The target is an ASCH/PUA domain-containing protein from Clostridium.

Target sequence: MKLHKLKILPKYYEKVLSKEKMFEIRKDDRNFKVGDIIRLCEHDGKEFTGRDSLYTVTYKLNGGEYGLEEGYCILSISPYEEINKNQIENIIWHIENNREFSGDTRVLNDVLKALKNIEKCLK

Starting minibinder sequence: SNISKEELKEFAELLERVLDLLIEQEEEEAKRKGRPPVLKKYFEAMKRLLRFLRENIDNMTTEEMREVIRAVIELMEEAIKEKEKQ

Backbone model:
Amino acid sequence: MKLHKLKILPKYYEKVLSKEKMFEIRKDDRNFKVGDIIRLCEHDGKEFTGRDSLYTVTYKLNGGEYGLEEGYCILSISPYEEINKNQIENIIWHIENNREFSGDTRVLNDVLKALKNIEKCLK
Amino acid sequence: SNISKEELKEFAELLERVLDLLIEQEEEEAKRKGRPPVLKKYFEAMKRLLRFLRENIDNMTTEEMREVIRAVIELMEEAIKEKEKQ
């Protein structure tokens, strides 16, 4: 399993986040394999914006077919779901150290997000 | 990625600790604002489900584990709706 860092333009990054664009067309200069991790880093053409997200390669179509040039590939991707104990421990820390914030659903939504990630990891 | 039963058990323990803290926070806020601690019942139900999961996980199917987690999610969603009314 390898991690590949790839640039992506903001307009395509939005489509990946919305789950409309769950694929990448790339020159296969990195020997992409099924099971590899893709870190898509948003880049506006001048600099990185600071947003990125992780995906698993679920399928690879090699070039030389269907009009895809030899040396290119199409990668099917899905969100990389990982539960991290630090996420839950950070929630605990926040509650213990910010007792006076109230009326805010932020902590509850963070717990909900952690629960949904657990659900996705159950097959 | 998949989650092992040992990992899920550990996450359930951590989430129960979060819920203990949320119950304490709800009780303090409710007392300070002169209102009943209405969120407490949701957090207590969630704790009960997570304890059941942690105590029985070795004899549960994946579907049973998912059903318990789904129930906890639904309780949290109801708690959020109730808090937004406040």

All structures and binding outcomes here are computed predictions, with no experimental measurements behind them.

The first variant combines E10D, R17Y, L21I and R70Y, and is predicted to hold the target less tightly than the starting design. The shorter D10 loses the salt bridge to target K85, and I21 keeps target I95 but no longer reaches I92 or E96. Y17 takes up those neighbors and hydrogen-bonds to E96. Y70 replaces a salt bridge to target E119 with a hydrogen bond, while binder R66 takes over the charge pairing. The gains apparently fail to cover the losses, and the starting design remains the parent.

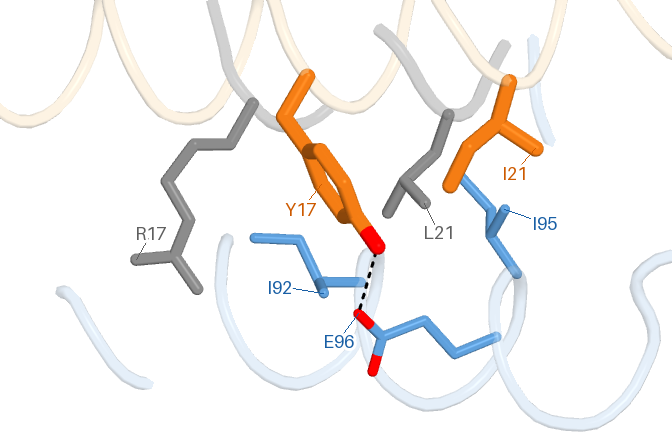
L21I and R17Y beside target I92, I95 and E96, with old side chains in gray, new ones in orange and target residues in blue. Dashes in these pictures mark polar contacts in a single prediction; only those that persist from model to model count as bonds in the text.

For E29D, the computed outcome is essentially no change in target engagement. E29 lies against S102 in a target loop, and the shorter aspartate has no stable partner. That contact seems dispensable, although a new salt bridge between binder R17 and target E96 may compensate. The swap is not kept.

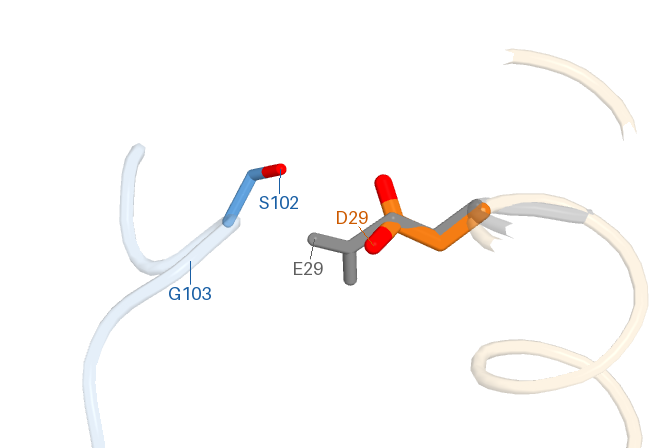
E29D near target S102 and G103.

Together, L14M, L22A, M65F and I80Y strongly disfavor binding in the prediction. In the parent, L14 meets target K85 and I88, L22 meets I95 and L108, M65 meets L122, and I80 meets L108, N109 and L112. The variant cannot be placed reliably on the target, so its contacts are unknown. Lost nonpolar surface at 22 or crowding by the aromatic rings could be responsible, and the set is dropped.

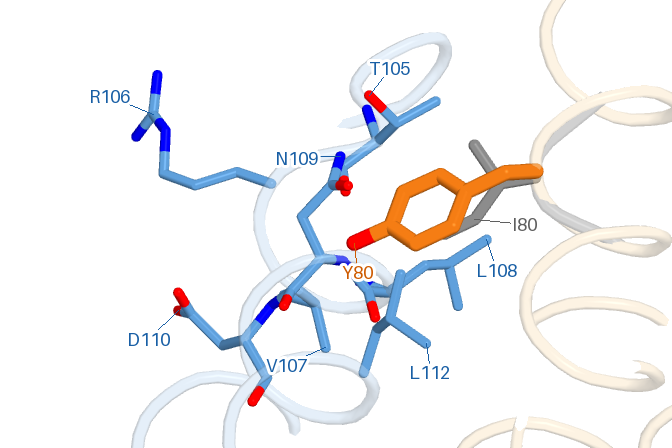
I80Y, with the variant laid onto the parent's pose, beside target T105 through D110 and L112.

The F43Y variant is classed as neutral for predicted affinity. Either ring, projecting from the binder's second helix, rests on target L108, and the added hydroxyl finds no hydrogen-bond partner on the target. The parent keeps F43.

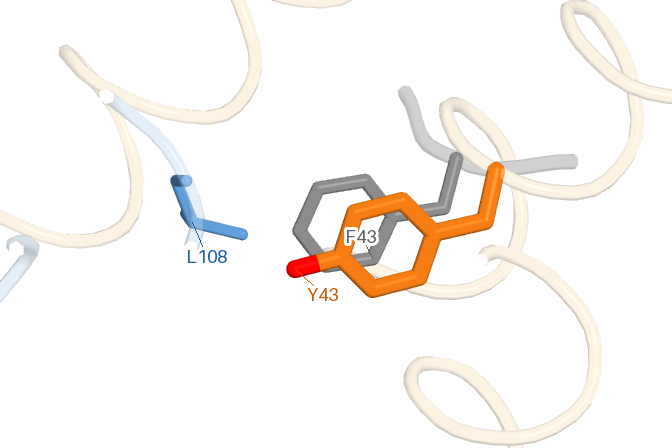
F43Y beside target L108.

Combining L22K, E29M, K33L and M46N is expected to make the binder stick less tightly. K22 touches target V107 in place of I95 and L108, and none of the other new residues holds a lasting target contact. Binder M76 and I69 also lose target V111 and L122, respectively. A charge is plausibly a poor fit for the nonpolar patch around 22, though that swap is not isolated. None is retained.

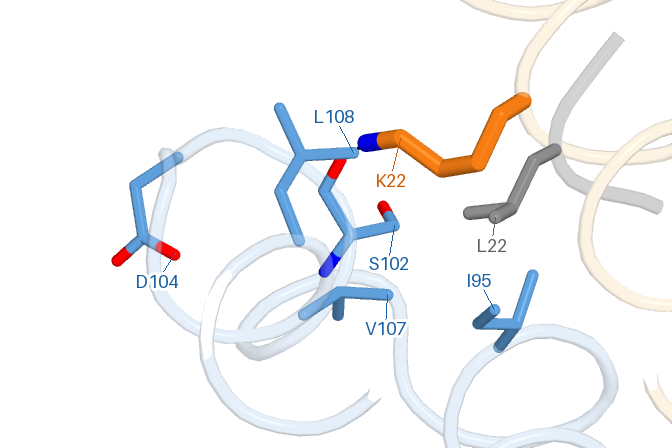
L22K among target I95, S102, D104, V107 and L108.

The modelled outcome of Q25L is improved engagement of the target. Q25, in the binder's first helix, only grazes target F101, whereas leucine settles against I95, R99 and S102. Binder K83 also gains a hydrogen bond to the backbone of target G103. A nonpolar side chain probably fits better where this target helix gives way to a loop, outweighing small losses elsewhere. This variant becomes the parent.

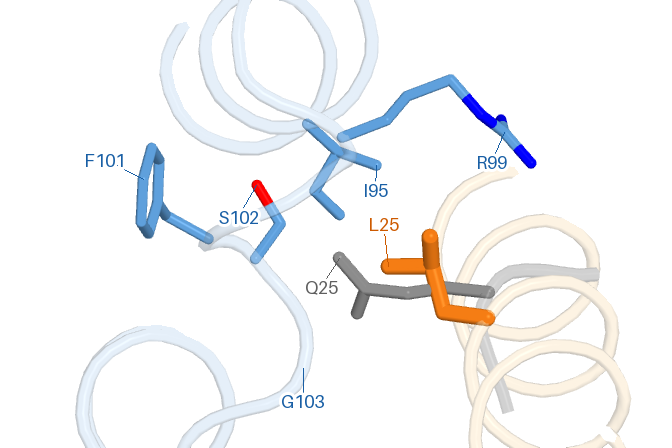
Q25L beside target I95, R99, F101, S102 and G103.

Introducing L8H, L14W, I69V and E77D strongly disfavors predicted binding. H8, W14 and V69 keep their predecessors' target partners, while D77 loses the salt bridge to target K116. Binder L25 shifts from target I95 and S102 to E100. These changes do not readily explain so large a loss, although polar histidine against target L122 or bulky tryptophan beside I88 may fit poorly. The parent stands.

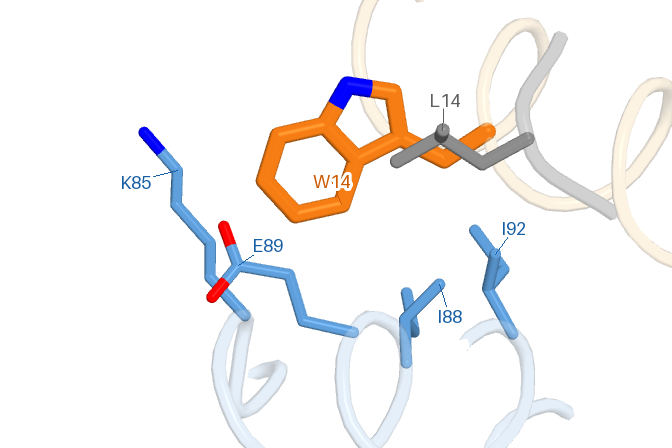
L14W beside target K85, I88, E89 and I92.

The variant carrying F11L, L25V, T62L and V72A is classed as affinity-enhancing in the prediction. L11 retains target N84, K85, I88 and I118 but releases I83, and V25 keeps only S102. L62 offers a more hydrophobic partner to target L122, and A72 still reaches L115. Binder L22 regains target I95, while binder E7 approaches the like-charged target E81. Smaller side chains may let the helices seat better, but no single swap can be credited. All four pass into the new parent.

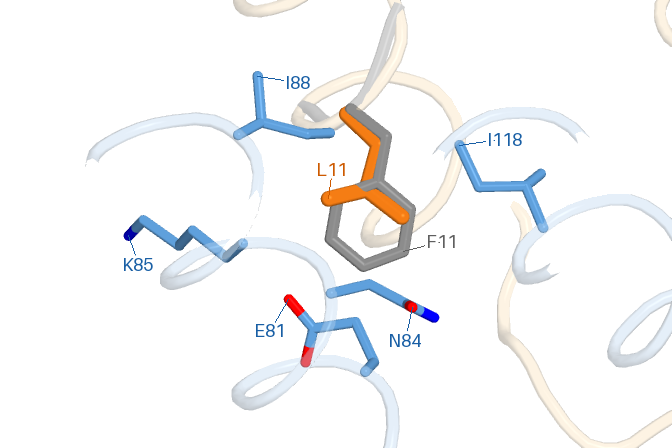
F11L, with the old binder laid onto the new pose, beside target E81, N84, K85, I88 and I118.

With I73T, the binder is predicted to stick about as well as before. I73, in the third helix, spans target L112, L115, K116 and E119, while the smaller, polar threonine reaches only K116. Binder A72 also loses target L115, and binder R70 adds contact with target E119. The contacts do not explain this tolerance, and the parent keeps I73.

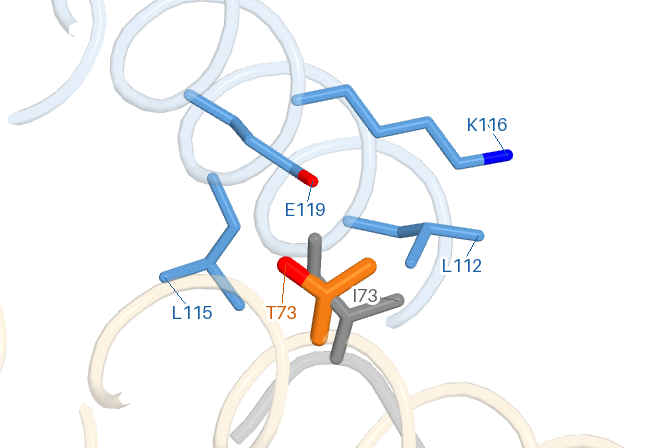
I73T beside target L112, L115, K116 and E119.

For E77D alone, the computed result is little or no change in engagement. Aspartate still touches target L112 but loses the salt bridge to K116. This charge pair therefore appears optional, and its loss alone is unlikely to account for the earlier large drop involving E77D. The swap is not adopted.

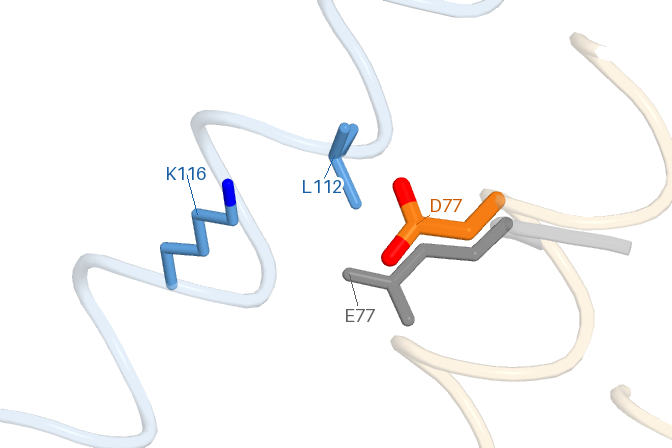
E77D beside target L112 and K116.

The set L22F, E28D, L62F and I69M disfavors binding in the model. F22 extends its contacts to target F101, V107 and V111, but D28 loses the salt bridge to target R99. F62 stays on target L122, while M69 trades L122 for L115. Binder V25 leaves target S102 for the preceding residues, and binder K83 loses its hydrogen bond to target G103. The larger ring may disturb the fit against this loop. The parent is unchanged.

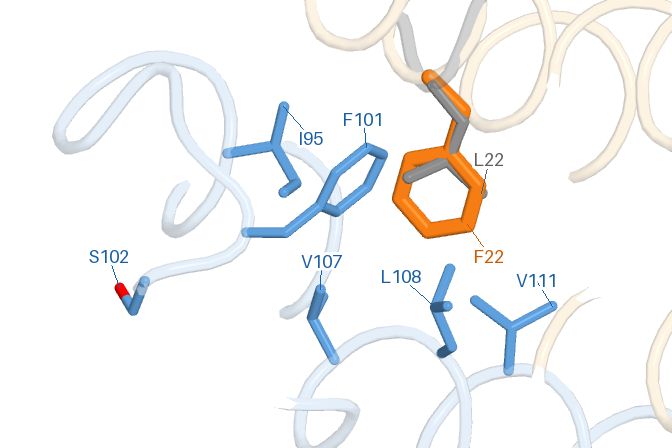
L22F among target I95, F101, S102, V107, L108 and V111.

L14Q is classed as reducing predicted affinity. Leucine lies across target I88, K85 and E89, whereas glutamine retains only I88. Leucine probably suits both the isoleucine and the nonpolar stems of its charged neighbors better than an amide does. Since methionine and tryptophan also appear in weaker-ranked variants, shape may matter too. L14 stays.

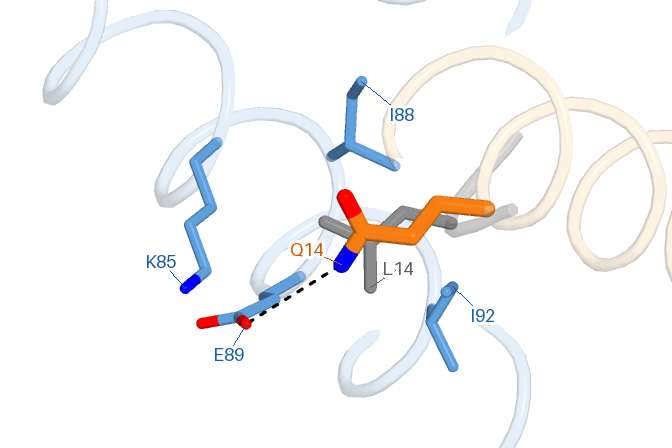
L14Q beside target K85, I88, E89 and I92.

K83Q is expected to loosen the binder's grip. Both residues contact target T105 and L108, but the hydrogen bond moves from the backbone of target G103 to that of D104. Contacts also shift around binder V25 and thin out at the binder's N-terminus. The longer, charged lysine may suit this target loop better, and it is retained.

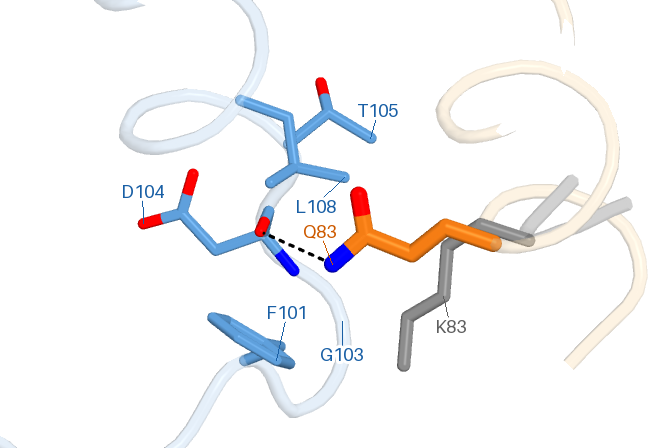
K83Q near target F101, G103, D104, T105 and L108.

The predicted outcome of S1G, N2V, L22M and M65K is a loss of engagement. G1 and K65 only brush the target, like the residues they replace. V2 adds target L3, L54 and K123 but lacks the backbone hydrogen bond between binder N2 and target C121. M22 gives up target I95 for F101, V107 and V111. As in the L22F variant, binder V25 leaves target S102 and binder K83 loses its bond to target G103, so the extra contacts may come with poorer seating. The set is discarded.

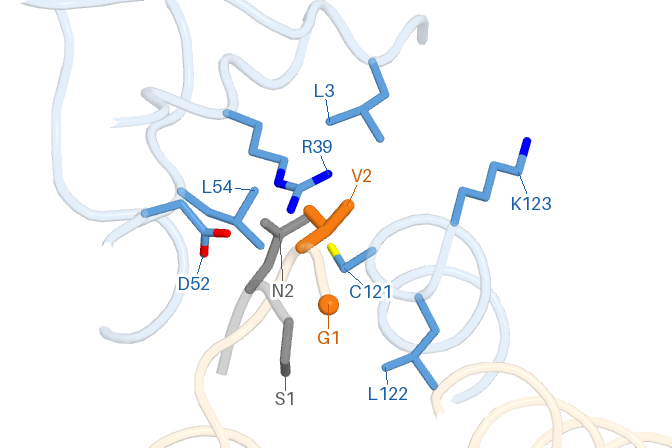
N2V and S1G near target L3, R39, D52, L54, C121, L122 and K123.

Jointly, L8F, E24A, I69T and E77A disfavor modelled binding. F8 adds target I118 to its contact with L122, but T69 loses both and keeps only E119. The alanines remove the salt bridges to target R99 and K116. Because E77D tolerates losing the K116 bridge, suspicion falls more on the missing R99 bridge or the polar residue at 69, though neither is isolated. The parent stands.

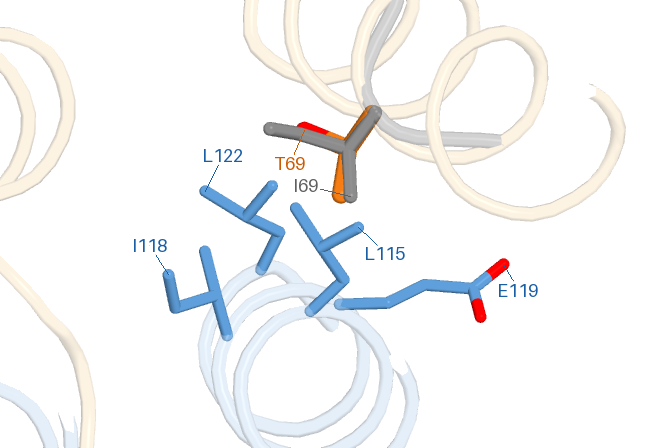
I69T beside target L115, I118, E119 and L122.

M76L is classed as neutral for computed affinity. Leucine covers the same target L108, V111 and L112 as methionine, although binder A72 and K83 lose target L115 and L108, respectively. Either aliphatic side chain seems adequate for this nonpolar patch, and M76 is kept.

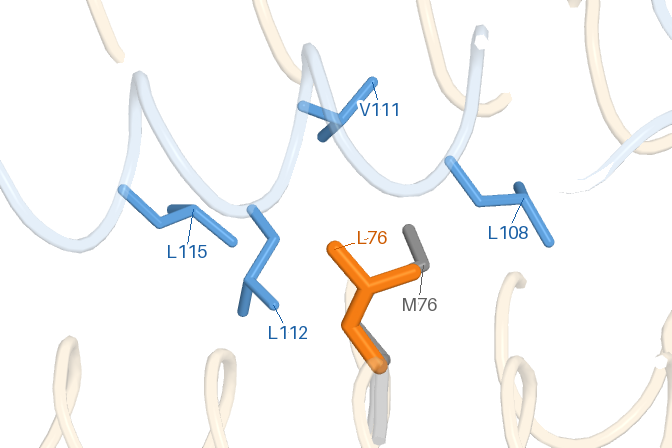
M76L beside target L108, V111, L112 and L115.

The best design differs from the start by F11L, Q25V, T62L and V72A, and is predicted to bind far better, with a confidently modelled interface.

Final sequence: SNISKEELKELAELLERVLDLLIEVEEEEAKRKGRPPVLKKYFEAMKRLLRFLRENIDNMTLEEMREVIRAAIELMEEAIKEKEKQ

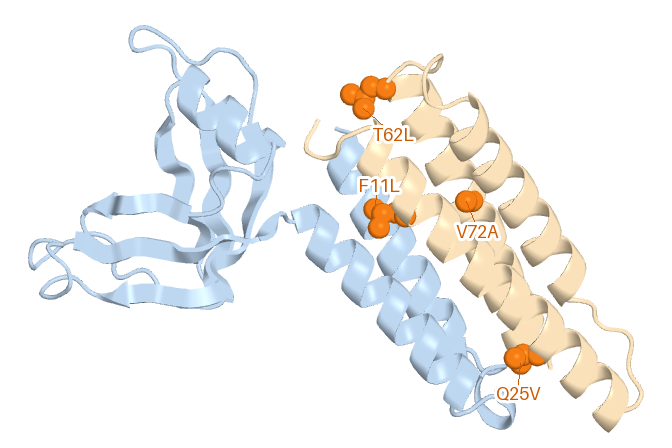
The final complex, with the target in pale blue, the binder in pale orange and side chains that differ from the start as orange spheres.

The predictions favor a binder that lays medium-sized aliphatic side chains along the target's two C-terminal helices. Binder L11, L14, L15, V18, L21 and L22 cover target I88, I91, I92 and I95, while L62, I69, M76 and I80 cover the stretch from target L108 to L122. The clearest single-swap evidence supports leucine over glutamine at binder positions 14 and 25, with valine serving at 25 in the best design, and lysine at 83 against the target loop at G103.

Binder positions 29, 43, 73, 76 and 77 each tolerate the swap tested alone. Glutamates at 24 and 28, facing target R99, and the backbone bond from N2 to target C121 appear worth preserving, although the evidence comes from combined swaps. With the same caveat, the predictions advise against replacing L22 or I69, or adding aromatic bulk at 14 or 80.